# Editing a minibinder against a YdhG-like domain-containing protein

The target is a YdhG-like domain-containing protein from Gammaproteobacteria.

Target sequence: MQPAVQEKFNSYPEHIRIILMEVRALMLAIIHDNHLGDVEETLKWEEPSYFVKGGSTVRLDWKPKYPEQYFVFFNCKTKLVDTFKELYSDTLEFRGNRAIVLHVNDPFPQSALRHCLELSLKYKAIRHLPLLGV

Starting binder: NVKSAEDAALEVYLALLREGEKIGISEDEVRLAFRALLRFVFKREKKGKLSGGVFTKKFIEDFYKYLEKNLSKEIAELAKRILEEYRKKQ

Nothing here is measured in the lab: every structure and every outcome is a computed prediction.

## Design 1: L14Y, R39E, V54I

The binder takes L14Y, R39E and V54I, and its predicted hold on the target becomes much looser. On helix 1, Tyr14 keeps leucine's contact with the target's Ala29 and also reaches Leu28, which the binder's Leu10 stops touching. On helix 2, Glu39 only grazes the target's Ile18, where arginine packed, and the binder's Leu38 loses Ile18 too. Loop residue 54 makes no steady contact. Disturbed hydrophobic packing is the likely cost, and the starting binder remains the parent sequence.

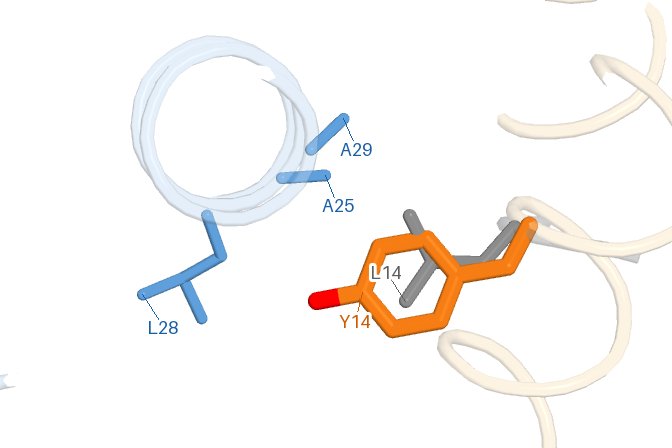
L14Y beside the target's Ala25, Leu28 and Ala29, with the old side chain gray, the new one orange and target residues blue. Here and below, any dashes link polar atoms that lie close in one sampled model; the text goes by what most predictions agree on, which may be fewer bonds.

## Design 2: F40A, F42Y

Predicted binding after F40A and F42Y improves. On helix 2, Tyr42 packs against the target's Glu14, Arg17 and Ile18 as phenylalanine did, and adds a hydrogen bond to Arg17. A ring with a polar tip suits this partly greasy, partly charged patch. Position 40 has no steady target contact, so tyrosine is the likelier contributor, though it is not isolated. Both edits enter the parent sequence.

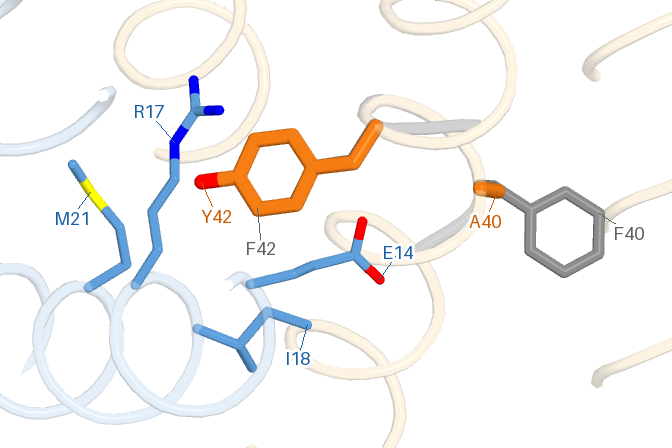
F42Y and F40A, with the target's Glu14, Arg17, Ile18 and Met21.

## Design 3: R31I, Y42H

It would seem that R31I and Y42H leave predicted affinity far lower. The binder's Arg31, on helix 2, forms a salt bridge with the target's Glu22, hydrogen-bonds to Gln110 and packs on Phe108. Isoleucine merely packs against Glu22 and Gln110. The smaller His42 ring gives up the target's Glu14 and the hydrogen bond to Arg17. Either loss could matter, and neither edit is kept.

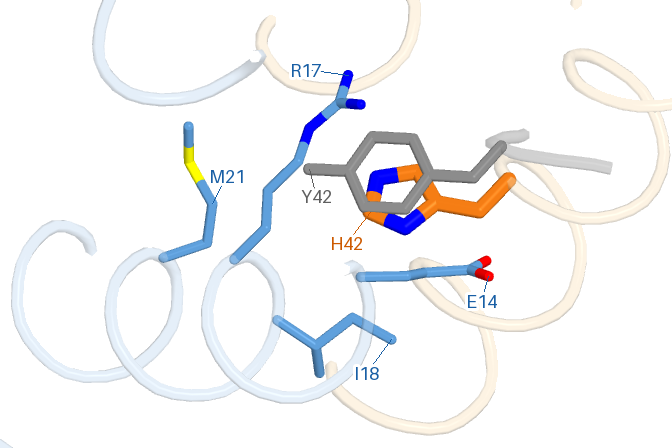
Y42H beside the target's Glu14, Arg17, Ile18 and Met21.

## Design 4: L10D, K46H

Predicted affinity for the L10D, K46H variant goes down sharply. The binder's Leu10, on helix 1, rests on the target's Ala25 and Leu28. Aspartate loses Ala25 and pairs with the target's Arg24, which the binder's Asp7 releases, so one salt bridge just replaces another. A charge against this nonpolar patch is probably costly. His46 also drops lysine's salt bridge to the target's Glu14. The parent sequence stands.

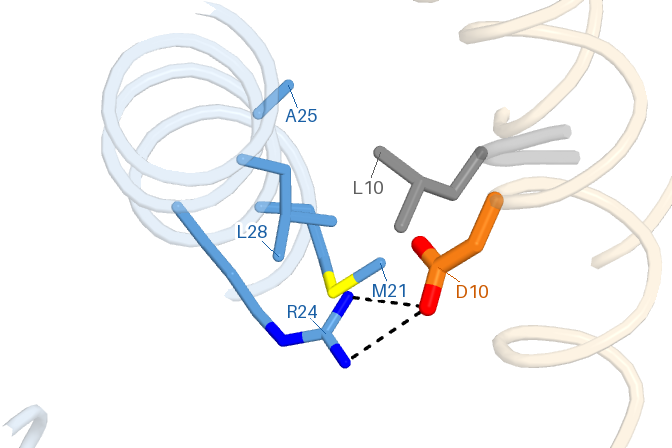
L10D beside the target's Met21, Arg24, Ala25 and Leu28.

## Design 5: E6D, L10M, L17I

Helix 1 is changed by E6D, L10M and L17I, with no net effect on predicted binding. Asp6 does what glutamate did, hydrogen-bonding to the target's Gln6, pairing with Arg17 and packing on Met21. Met10 still covers the target's Ala25 and Leu28 and adds Arg24, while Ile17 loses only a glancing contact with Ala29. The chemistry is largely conserved, and the edits are not adopted.

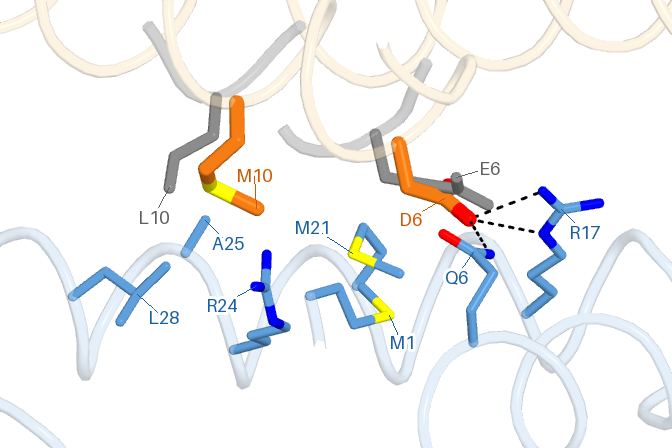
E6D and L10M, with the target's Gln6, Arg17, Met21, Arg24, Ala25 and Leu28.

## Design 6: E21R, D28E, R31M

With E21R, D28E and R31M, the binder's predicted hold is tighter. On helix 1, Glu21 had no steady contact, whereas arginine forms a salt bridge with the target's Asp33. Met31 gives up arginine's polar bonds but packs against the target's Glu22, Leu26, Phe108 and Gln110, a site that plausibly suits a long, flexible, nonpolar chain. Residue 28 still only brushes the target's Gln110, with which the binder's Glu27 gains a backbone hydrogen bond. The credit cannot be divided, and all three edits join the parent sequence.

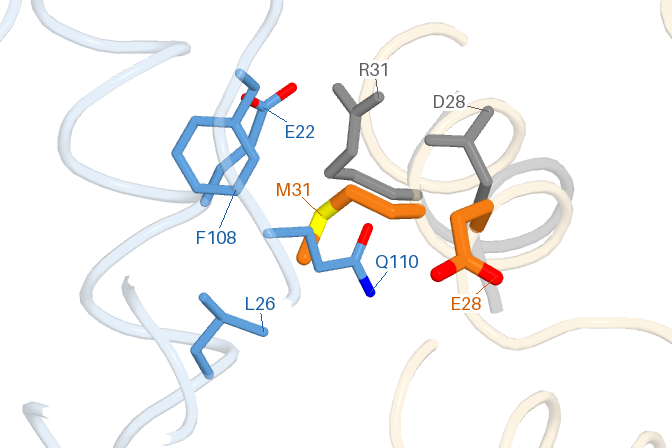
R31M and D28E, with the target's Glu22, Leu26, Phe108 and Gln110.

## Design 7: L10V, K88A

After L10V and K88A, modelled binding remains comparable. Val10 only skims the target's Ala25 and Leu28, where leucine packed. The binder's Phe34 picks up the target's Met21 and its Asp7 picks up Met1, which may compensate. Position 88, on helix 4, has no steady target contact. The parent sequence is unchanged.

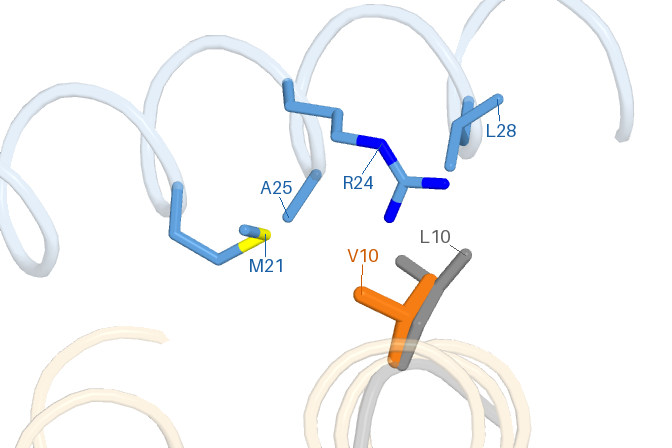
L10V beside the target's Met21, Arg24, Ala25 and Leu28.

## Design 8: E27D, K46R

E27D and K46R appear to leave predicted affinity about where it was. Asp27 keeps the backbone hydrogen bond with the target's Gln110 and adds a salt bridge to Arg114. Arg46 pairs with the target's Glu14, which lysine now hardly reaches. Both pairs lie at the ends of helix 2, where competing water may make them worth little. Neither edit is carried forward.

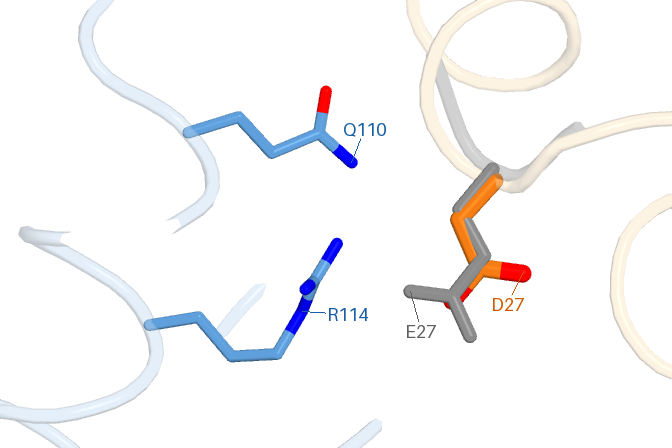
E27D beside the target's Gln110 and Arg114.

## Design 9: S4T, R18K, K46R

Predicted affinity for the S4T, R18K, K46R variant stays much the same. In the binder's opening loop, Thr4 trades serine's hydrogen bond to the target's Gln6 for packing. Residue 18 has no steady target contact, and Arg46 again pairs with the target's Glu14. These look like minor exchanges at the rim, and none is kept.

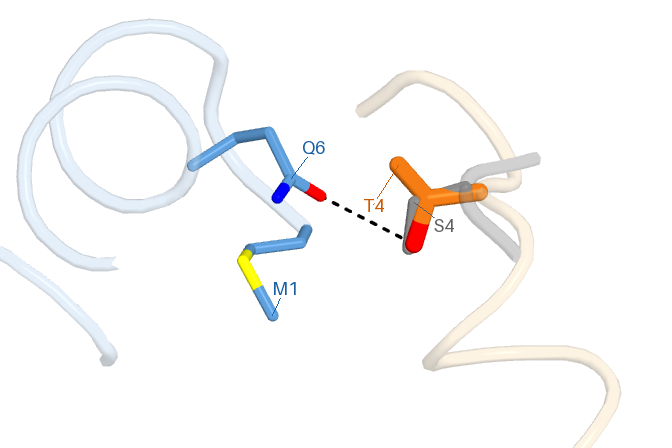
S4T beside the target's Met1 and Gln6.

## Design 10: M31R, F34Y, Y42F

Helix 2 is changed by M31R, F34Y and Y42F, and predicted binding is impaired. Arg31 recovers its polar bonds but loses the target's Leu26, and the binder's Glu27 loses its backbone bond with Gln110. Phe42 cannot make tyrosine's hydrogen bond to the target's Arg17. Tyr34 packs on the target's Glu22 and Ala25 as before. The result fits Met31 and Tyr42 being useful, without separating them or clearing Tyr34. The parent sequence stays.

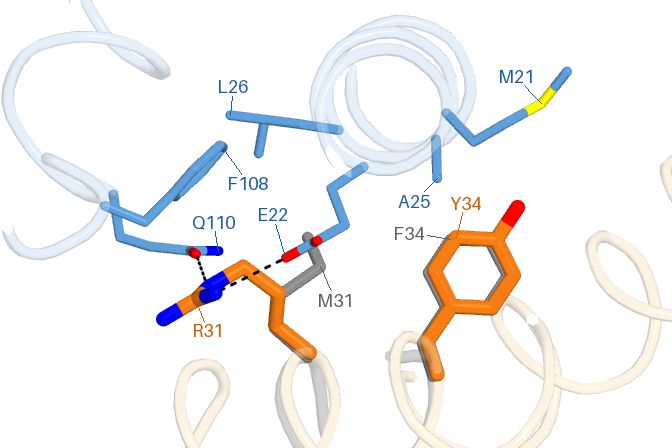
M31R and F34Y, with the target's Glu22, Ala25, Leu26, Phe108 and Gln110.

## Design 11: S4T, K46R, I82A

With S4T, K46R and I82A, the predicted hold is neither clearly tighter nor looser. Thr4 packs on the target's Met1 and Gln6, and the binder's Val2 gains a backbone hydrogen bond with Met1. However, the binder's positions 4 and 6 both stop hydrogen-bonding to Gln6, so the exchanges may cancel. Arg46 pairs with the target's Glu14, and position 82 on helix 4 has no steady contact. Nothing is adopted.

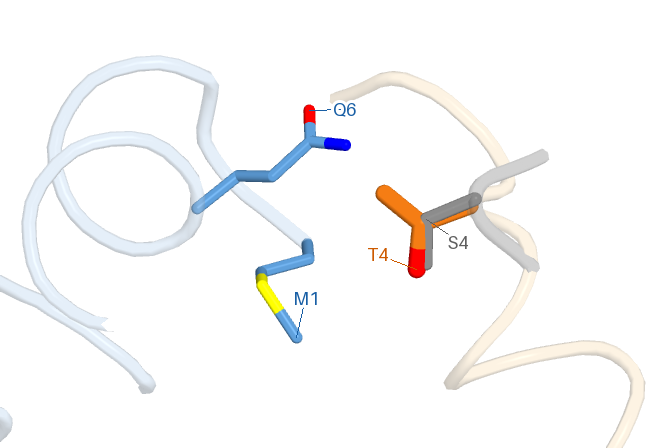
S4T with the target's Met1 and Gln6.

## Design 12: E27D, R87A

Computed binding after E27D and R87A remains comparable. Asp27 retains the backbone bond with the target's Gln110, but this time makes no salt bridge to Arg114, suggesting that the pairing is marginal. Position 87, on helix 4, has no steady target contact to lose. The parent sequence carries on.

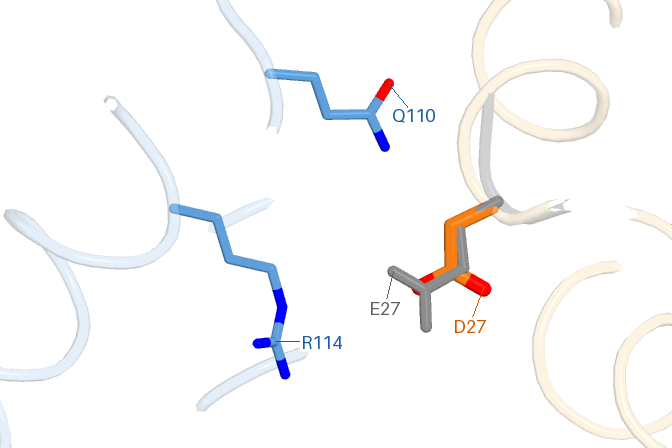
E27D with the target's Gln110 and Arg114.

## Design 13: E6F, E27D, E45D

It would seem that E6F, E27D and E45D leave predicted affinity lower. Phe6 packs on the target's Arg17 and Met21 but forfeits the salt bridge to Arg17 and the hydrogen bond to Gln6. The shorter Asp45 no longer reaches Arg17, and the binder's Tyr42 loses its hydrogen bond there as well as its packing on Ile18. New salt bridges from the binder's Asp27 and Glu28 to the target's Arg114 do not make up for this. Since E27D is tolerated elsewhere, stripping Arg17 of its polar partners is the likely cause. The edits are dropped.

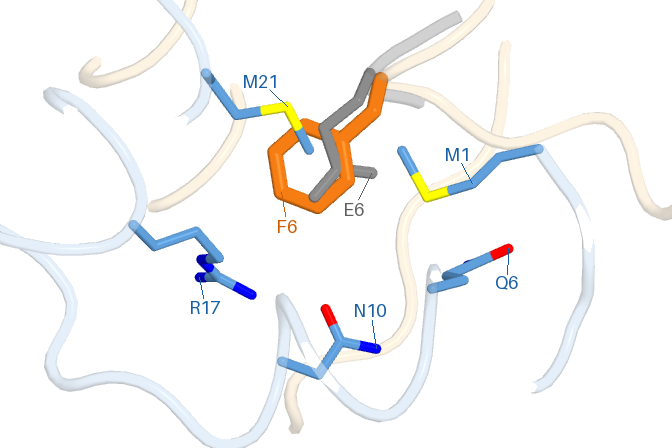
E6F beside the target's Gln6, Asn10, Arg17 and Met21.

## Design 14: K46R, I82A

Predicted affinity for the K46R, I82A variant stays about the same. Arg46 once more turns a faint contact with the target's Glu14 into a salt bridge, and Ala82, like isoleucine, makes no steady contact. A recurring ion pair need not be a valuable one. The parent sequence is retained.

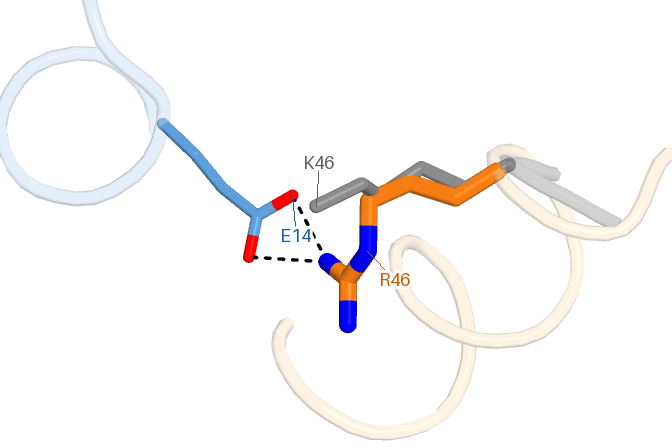
K46R beside the target's Glu14.

## Design 15: E6I, F34K

The binder is changed by E6I and F34K, and what follows is a severe predicted impairment. The complex cannot be modelled with confidence, so there are no new contacts to read. Isoleucine cannot supply the polar bonds that the binder's Glu6 makes to the target's Gln6 and Arg17, and lysine replaces a ring lying on the target's Glu22 and Ala25. Either could be responsible, and both are discarded.

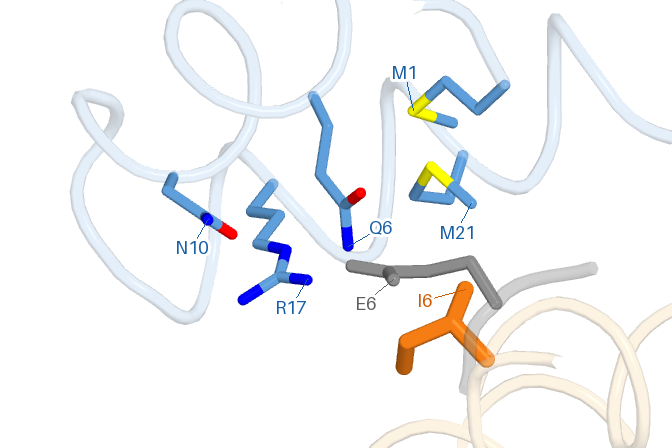
E6I with the target's Gln6, Asn10, Arg17 and Met21.

## Design 16: L38T, Y42D

With L38T and Y42D, the predicted hold is far looser. The binder's Leu38 packs on the target's Ile18 and Met21, whereas threonine scarcely reaches Ile18. Asp42 abandons the ring's packing and sits near the like charge of the target's Glu14. It does pair with the target's Arg17, but the binder's Glu45 loses that salt bridge. Lost hydrophobic cover and charge repulsion probably both contribute. Neither edit is kept.

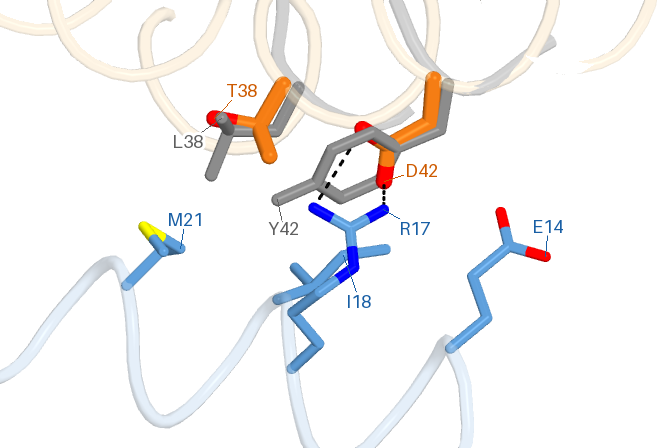
Y42D and L38T, with the target's Glu14, Arg17, Ile18 and Met21.

## Design 17: L10V, I60V

Predicted binding after L10V and I60V remains comparable. Val10 keeps the target's Leu28 but loses Ala25, and the binder's Phe34 again picks up Met21, perhaps offsetting the smaller side chain. Position 60, on helix 3, has no steady target contact. The parent sequence is unchanged.

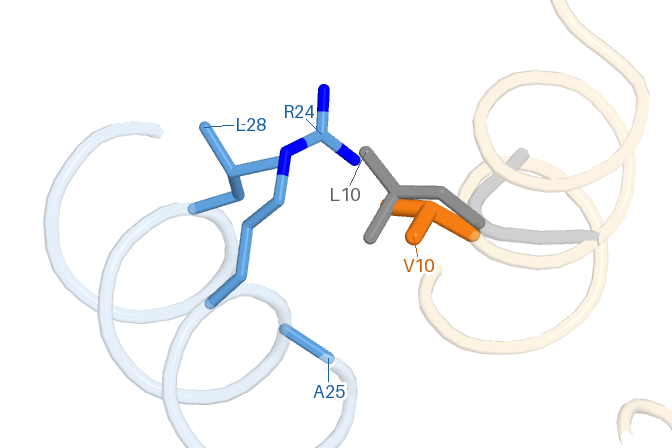
L10V with the target's Arg24, Ala25 and Leu28.

## The best design

Design 6 is the best overall, carrying E21R, D28E, R31M, F40A and F42Y. It is predicted to bind far better than the starting binder, with a confidently modelled interface.

Final binder: NVKSAEDAALEVYLALLREGRKIGISEEEVMLAFRALLRAVYKREKKGKLSGGVFTKKFIEDFYKYLEKNLSKEIAELAKRILEEYRKKQ

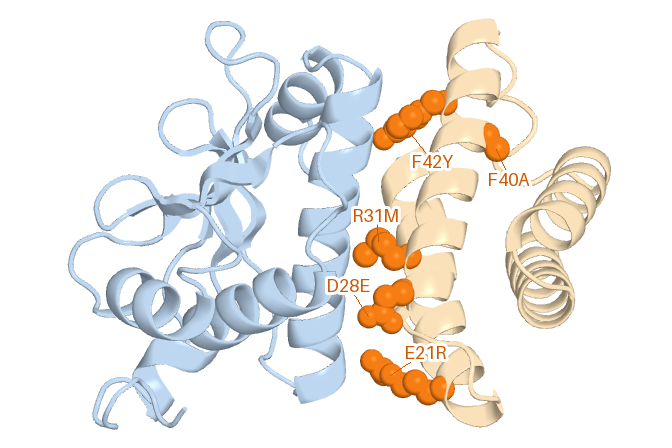
The final complex, with the target pale blue, the binder pale orange and side chains that differ from the start as orange spheres.

## What this target wants

The predictions favor nonpolar cover, from the binder's first two helices, over the target's Ile18, Met21, Ala25, Leu28 and Ala29. Binder residues Leu10, Tyr13, Leu14, Phe34 and Leu38 supply it, with methionine or valine also tolerated at position 10. The binder's Met31 extends that cover to the target's Leu26 and Phe108.

They also favor polar partners around the target's Arg17: either acid at binder position 6, glutamate at 45 and tyrosine at 42, whose ring also covers the target's Ile18. The binder's Asp7, Arg21 and Arg35 pair with the target's Arg24, Asp33 and Glu22, respectively. Extra salt bridges to the target's Glu14 or Arg114 bring no clear predicted gain.

Because edits come in groups, the warnings are inferences. The predictions argue against charges at binder positions 10, 34 and 42, a nonpolar residue at 6, shorter side chains at 38, 42 and 45, and the combinations containing Ile31, or Tyr14 with Glu39.